Side-chain changes in a minibinder against a Micrococcales nitroreductase

The target, a nitroreductase from Micrococcales or possibly one domain of it: MALALSGRRWFPLWAIMHHDGRRSGTHYDTPVAVIPAMSTDIFLIGLPWGPKTNWARNVLAAGGATVTWKGRVHRATEPRLIDPKDAAALAKPLFRRVVGRFAASIVLTRP

The starting binder: MSERERLVEEFAREAEEIGPKFSEAQVFEAVVIAEEAMKEKNPRLRRKARKYARIFRKLLKKAIKRDAKEEAKQEADQ

The two are predicted to dock like this:
Amino acid sequence: MALALSGRRWFPLWAIMHHDGRRSGTHYDTPVAVIPAMSTDIFLIGLPWGPKTNWARNVLAAGGATVTWKGRVHRATEPRLIDPKDAAALAKPLFRRVVGRFAASIVLTRP
Amino acid sequence: MSERERLVEEFAREAEEIGPKFSEAQVFEAVVIAEEAMKEKNPRLRRKARKYARIFRKLLKKAIKRDAKEEAKQEADQ
């Protein structure tokens, strides 16, 4: 797994989601797909198979997450699920059809 | 060079350097980008995009299996 590389590269389409288990408290680091957004106030992160993945459930339950993106650590808040059409409206034009192919996305507020 | 051409080449470079270490979500993103690039008018870009879409689809199958095991471990930890 390329965990260390996803968060340390200057590649803007990938990040590491840092999340804790809902009951266990175990720390996990999960590489995720970032979709460039029109606003700099958000992270738009794709869920190819929808919101049932453990990291998505953990982030929603915690009300936030730490995200390593482009070599920096960000405390992101207010996670919310959005459907593909709403995600396309938030994405930069080049990425609208891309994000529409994901089953869902999560938006988080950036610091 | 167009932004889409640049994006396809950037993903190709990443794939060659890192190989199958990407998560399934990251590989899925790469597959979709390549498939959208196959719709471009530039035939050189379309051929490159088709080549990399094939590569990324193979990587996606492997990443799905690997990540399903990790998901099961995390679910069991709850």
């Amino acid at each position: 797994m390329a965990l260390a590389l996803s968060g340390r590269r200057w590649f803007p389409l990938w990040a590491i989601m840092h999340h804790d288990g809902r009951r266990s408290g175990t720390h996990y680091d999960t590489p995720v797909a970032v979709i460039p957004a029109m606003s700099t106030d958000i992270f738009l992160i794709g869920l190819p198979w929808g919101p049932k993945t453990n990291w998505a459930r953990n982030v929603l339950a915690a009300g936030g997450a730490t995200v390593t993106w482009k070599g920096r650590v960000h405390r992101a808040t207010e996670p919310r699920l959005i459907d593909p059409k709403d995600a396309a409206a938030l994405a930069k034009p080049l990425f609208r059809r891309v994000v529409g192919r994901f089953a869902a996305s999560i938006v988080l507020t950036r610091p | 060079m167009s932004e889409r051409e640049r994006l396809v080449e950037e993903f190709a470079r990443e794939a060659e350097e890192i190989g199958p270490k990407f998560s399934e979500a990251q590989v899925f993103e790469a597959v979709v980008i390549a498939e959208e690039a196959m719709k471009e008018k530039n035939p050189r870009l379309r051929r490159k995009a088709r080549k990399y879409a094939r590569i990324f689809r193979k990587l996606l199958k492997k990443a799905i299996k690997r990540d399903a095991k990790e998901e099961a471990k995390q679910e069991a930890d709850q």

All structures and binding outcomes here were predicted by computer, not measured.

Step 1 changed the binder from E to M at position 29 and E to M at position 75. Predicted binding was reduced, so the starting design remained the baseline. M29, on helix 2, reached further among the target's nonpolar residues, to I35, F95 and V98, but gave up a hydrogen bond to target W14. On helix 3, M75 lost the salt bridge to target R57, and the binder's E71 loosened its hold on target N54. Either substitution could have been responsible.

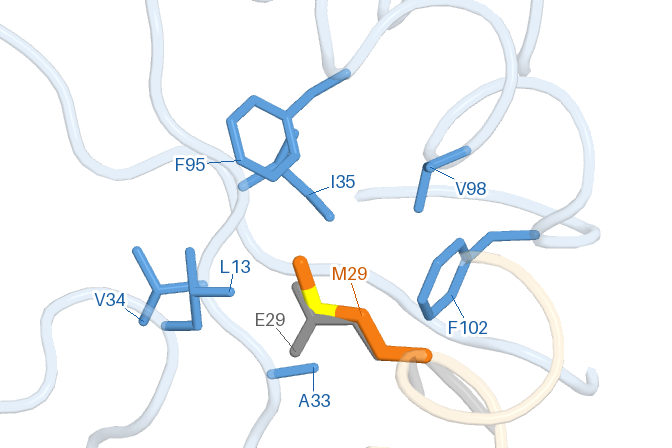
E to M at position 29 near target L13, I35 and F102, with the old side chain gray, the new one orange and target residues blue. Each close-up shows one of several predicted models, with close polar atoms joined by dashes; the text follows the consensus of the predictions, so the two can differ.

Step 2 combined F to R at position 28 with Q to E at position 74, and predicted binding was sharply reduced. F28 had rested against target P48, W49, R101 and F102, and Q74 against target Y28 and N54. A positive charge beside target R101 may have been unfavorable, but the variant could not be placed reliably.

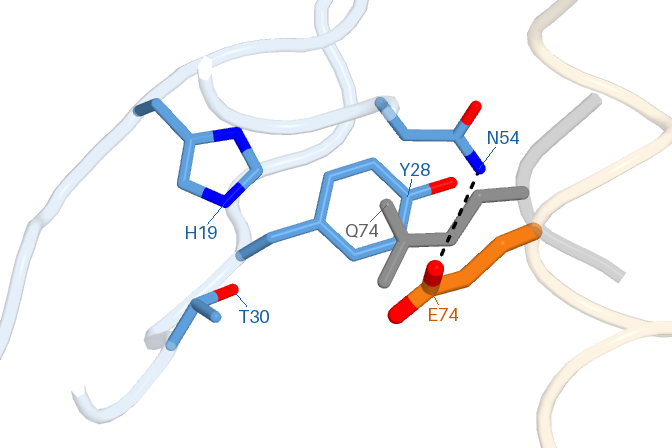
Q to E at position 74, with target Y28 and N54.

Step 3 tried F to Y at position 28 and E to F at position 36. Predicted binding was greatly reduced, and the modelled arrangement was too uncertain to read. Tyrosine added a hydroxyl at a largely nonpolar site, while phenylalanine could not make E36's salt bridges to target R97 and R101. Both were plausible costs.

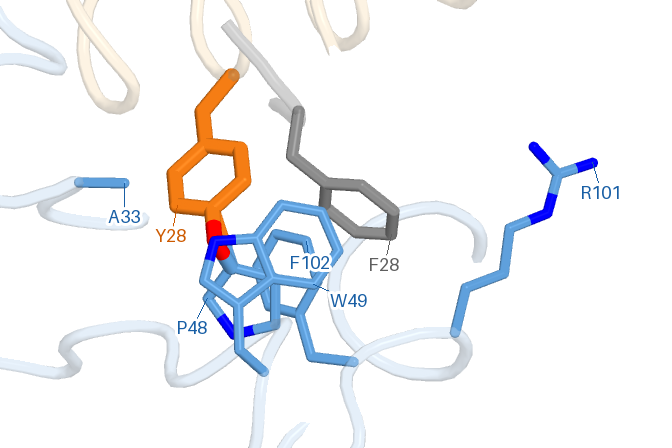
F to Y at position 28, among target P48, W49, R101 and F102.

Step 4, F to L at position 11 with Q to G at position 74, also left predicted binding much reduced. The binder's F11, on helix 1, had touched the target's F11, L13 and W14. Glycine removed the side chain facing target Y28 and N54 and may have destabilized helix 3, though there was no dependable complex to inspect.

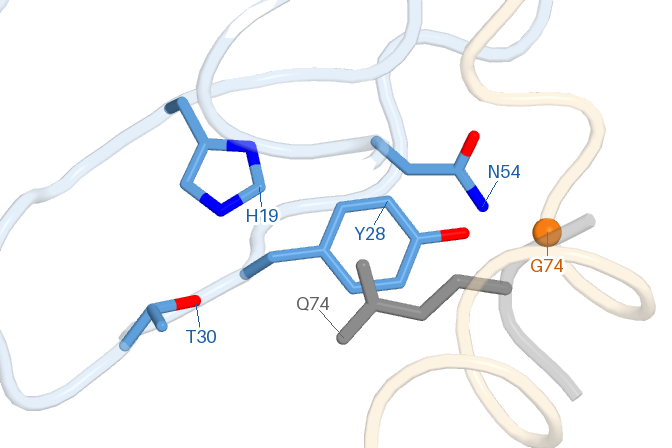
Q to G at position 74, beside target Y28 and N54.

Step 5 introduced E to S at position 24 and E to L at position 29. Predicted binding improved, and both entered the baseline. S24 kept the hydrogen bond to target W49, which the binder's L60 now also touched. L29 lost the hydrogen bond to target W14 but added I35 to its contacts with target L13, A33 and F102. Burying a charge is costly, so leucine probably suited this pocket better than glutamate, although S24 may have contributed.

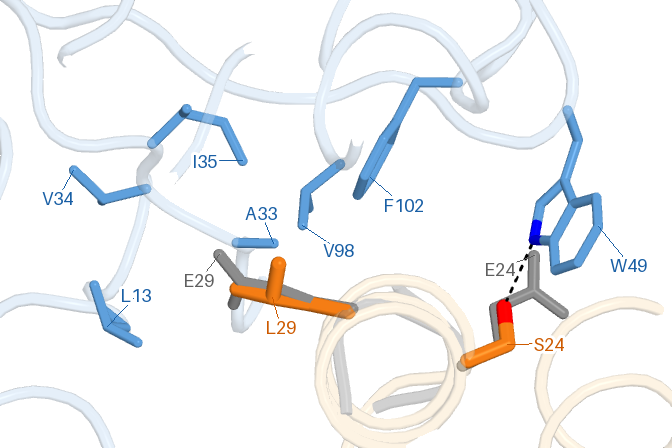
E to L at position 29 and E to S at position 24, with target L13, I35, W49 and F102.

In step 6, R to Y at position 4 and I to L at position 64 left predicted binding essentially unchanged. Y4 stayed against target L94 and added hydrogen bonds to its backbone and to target R97. L64 met target W49 as isoleucine had. The extra bonds brought no evident benefit, and neither substitution was kept.

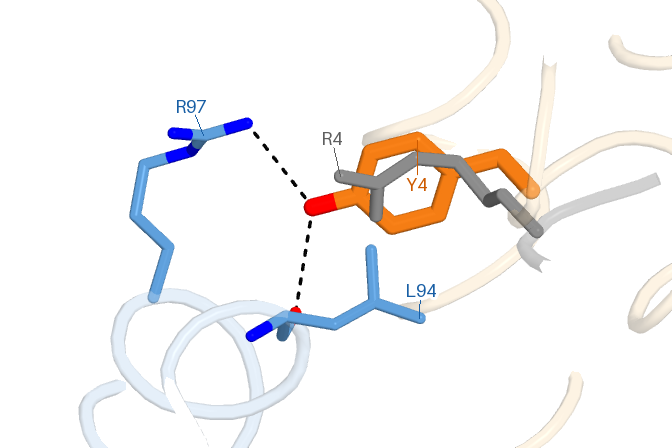
R to Y at position 4, near target L94 and R97.

Step 7 paired E to D at position 71 with E to K at position 75. Predicted binding was about the same, and the baseline stood. The shorter D71 retained only part of the hydrogen bonding to target N54. K75 traded salt bridges with target R22 and R57 for a hydrogen bond to the backbone of target K52, suggesting that those bridges were dispensable.

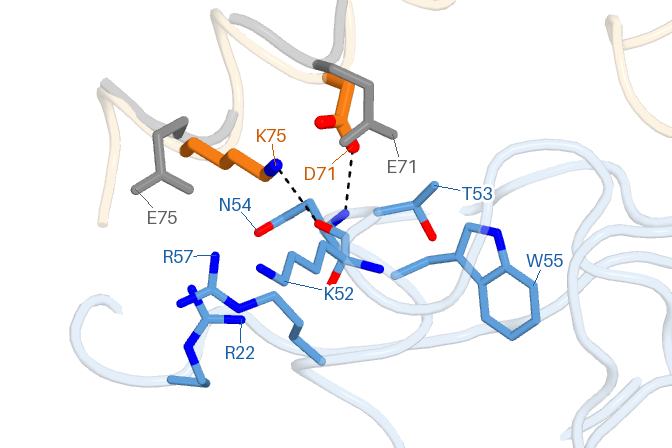
E to D at position 71 and E to K at position 75, with target R22, K52, N54 and R57.

Step 8 brought R to M at position 4 and F to L at position 11. The pair improved predicted binding and was carried forward. M4 still lay against target L94. The smaller L11 let go of target L13 but kept target F11 and W14, while the binder's E14 gained a hydrogen bond to that tryptophan and its Q26 reached target A33. Helix 1 may have settled more comfortably. Since L11 also featured in step 4, glycine became the likelier cause of that loss.

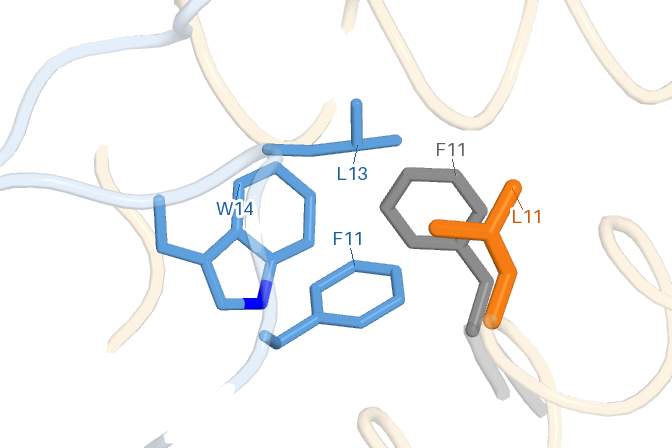
F to L at binder position 11, facing target F11, L13 and W14.

With K to F at position 21 and F to L at position 22, step 9 improved predicted binding and became the baseline. K21 had no consistent partner, and F21 only grazed target P31. L22, in the loop after helix 1, kept the contact with target W14, and the binder's E14 now nestled against target R9 and W14. A smaller loop residue perhaps allowed a closer fit.

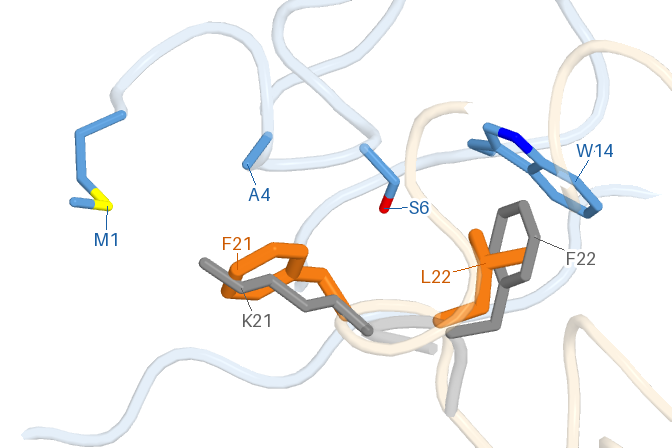
K to F at position 21 and F to L at position 22, near target S6 and W14.

Step 10 tested Q to N at position 26 and L to Y at position 29. Predicted binding fell steeply, with no trustworthy placement of the binder. Q26 had hydrogen-bonded to target S6 and the backbone of target V32. Asparagine may have been too short to do so, and tyrosine too bulky for leucine's pocket.

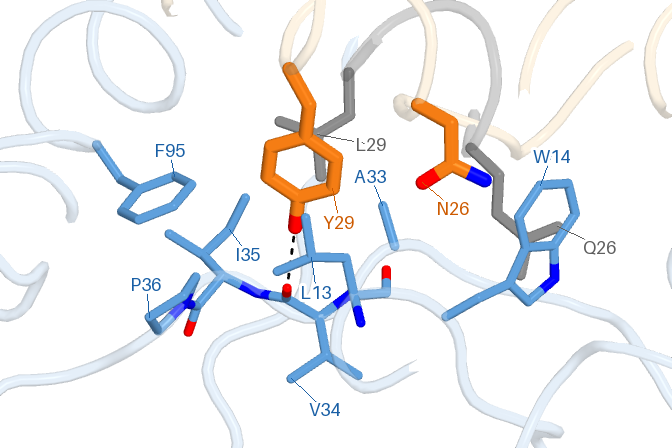
L to Y at position 29 and Q to N at position 26, with target L13, W14, A33 and I35.

Step 11 substituted Q to M at position 26 and V to Y at position 32. Again, predicted binding was greatly reduced. M26 still touched target W14 and P31 but lacked glutamine's hydrogen bonds. Y32 reached target R97, while the binder's L29, I33 and L60 lost touch with target F102, V98 and W49, respectively. Lost polar anchoring, crowding by tyrosine, or both could explain this.

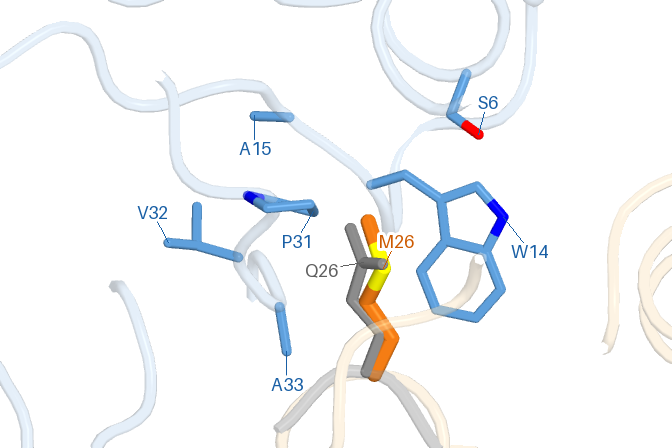
Q to M at position 26, among target S6, W14, P31 and V32.

Step 12, L to Q at position 11 and I to F at position 33, reduced predicted binding. F33 extended beyond target V98 to L94 and F95. The polar Q11, however, shifted from target W14 to L13, and the binder's E14 lost its hydrogen bond to that tryptophan. This disturbance may have outweighed the added packing, or the larger ring may itself have fitted poorly.

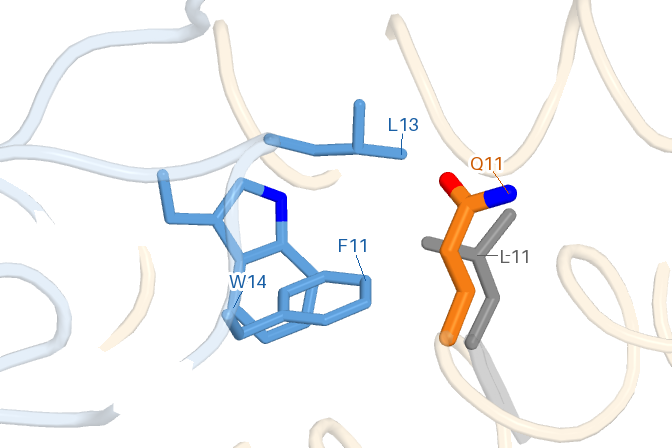
L to Q at binder position 11, beside target F11, L13 and W14.

Step 13 involved L to A at position 11 and E to W at position 17. Predicted binding was reduced. Alanine lost target W14 and only brushed target F11. W17 gave up a salt bridge to target R9 without finding a lasting partner, and the binder's I18 also left that arginine. Both substitutions thinned the contacts of helix 1.

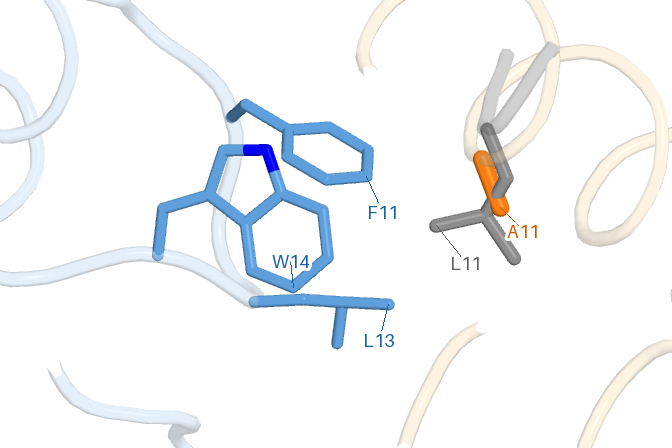
L to A at binder position 11, with target F11, L13 and W14.

After F to L at position 28 and E to S at position 70 in step 14, predicted binding was roughly unchanged, and the baseline stayed. L28 held target P48 and W49 but no longer reached R101 or F102. Binder position 70 had little contact in either form. An aromatic ring therefore seemed optional at position 28.

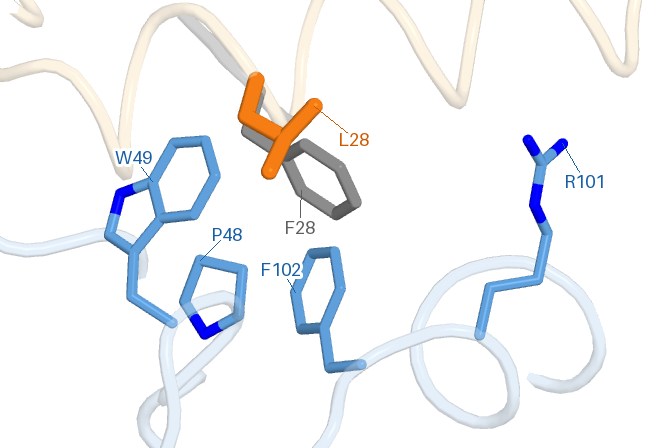
F to L at position 28, near target P48, W49, R101 and F102.

Step 15 applied F to K at position 21 and V to A at position 32. Predicted binding held steady, and neither was adopted. K21 touched target A2 and L5, while A32 preserved valine's contacts with target V98 and R101. Tolerance of the restored lysine hinted that L22 had mattered more in step 9.

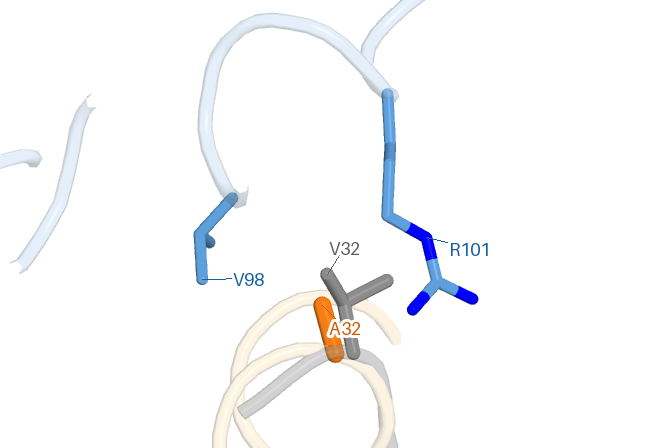
V to A at position 32, facing target V98 and R101.

Step 16 joined V to A at position 32 with I to L at position 64, with no appreciable change in predicted binding. A32 again met target V98 and R101, and L64 stayed on target W49. The baseline was retained.

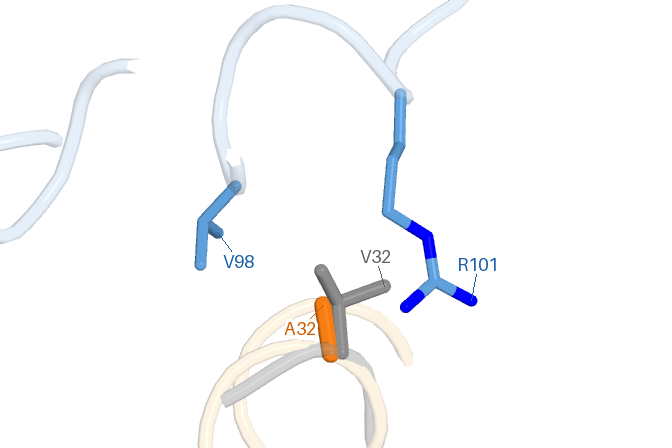
V to A at position 32, beside target V98 and R101.

In step 17, V to L at position 32 and I to V at position 64 left predicted binding about level, so neither was kept. L32 additionally reached target F102, but the binder's F28 and I33 lost target R101 and V98, respectively, possibly an even trade. V64 still touched target W49.

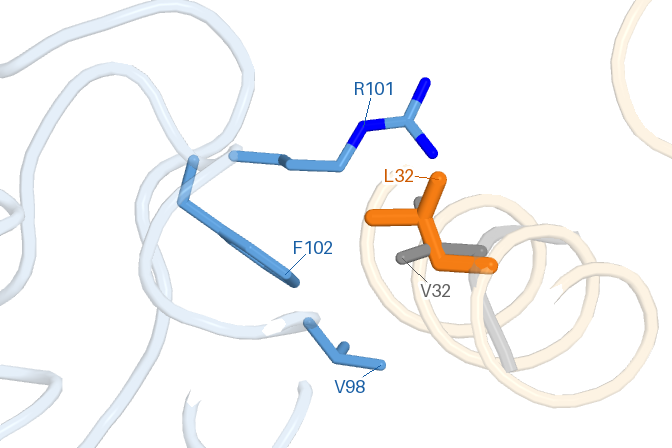
V to L at position 32, with target V98, R101 and F102.

The best design was the baseline from step 9, carrying M4, L11, F21, L22, S24 and L29. Its predicted binding was greatly improved over the start, and its interface was modelled with confidence.

Its sequence: MSEMERLVEELAREAEEIGPFLSSAQVFLAVVIAEEAMKEKNPRLRRKARKYARIFRKLLKKAIKRDAKEEAKQEADQ

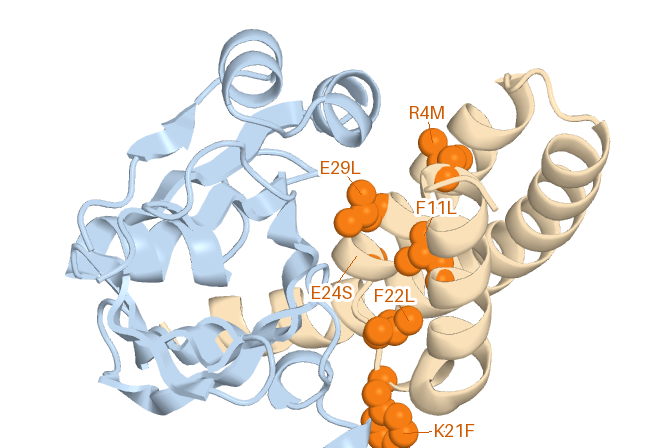
The whole final complex, with the target pale blue, the binder pale orange and side chains that differ from the start as orange spheres.

Overall, the predictions favored an interface centered on binder helix 2: glutamine at 26 to hydrogen-bond with target S6 and the V32 backbone, phenylalanine or leucine at 28 against target P48 and W49, and leucine at 29 in the nonpolar pocket. They also favored leucines at binder positions 11 and 22 around target W14, with glutamates at 17 and 36 retained opposite target arginines. Binder positions 32 and 64 accepted several aliphatic side chains.

Disfavored variants carried alanine or glutamine at 11, asparagine or methionine at 26, arginine at 28, tyrosine at 28, 29 or 32, or glycine or glutamate at 74. Each came with a second substitution, so these remained suspects rather than isolated causes.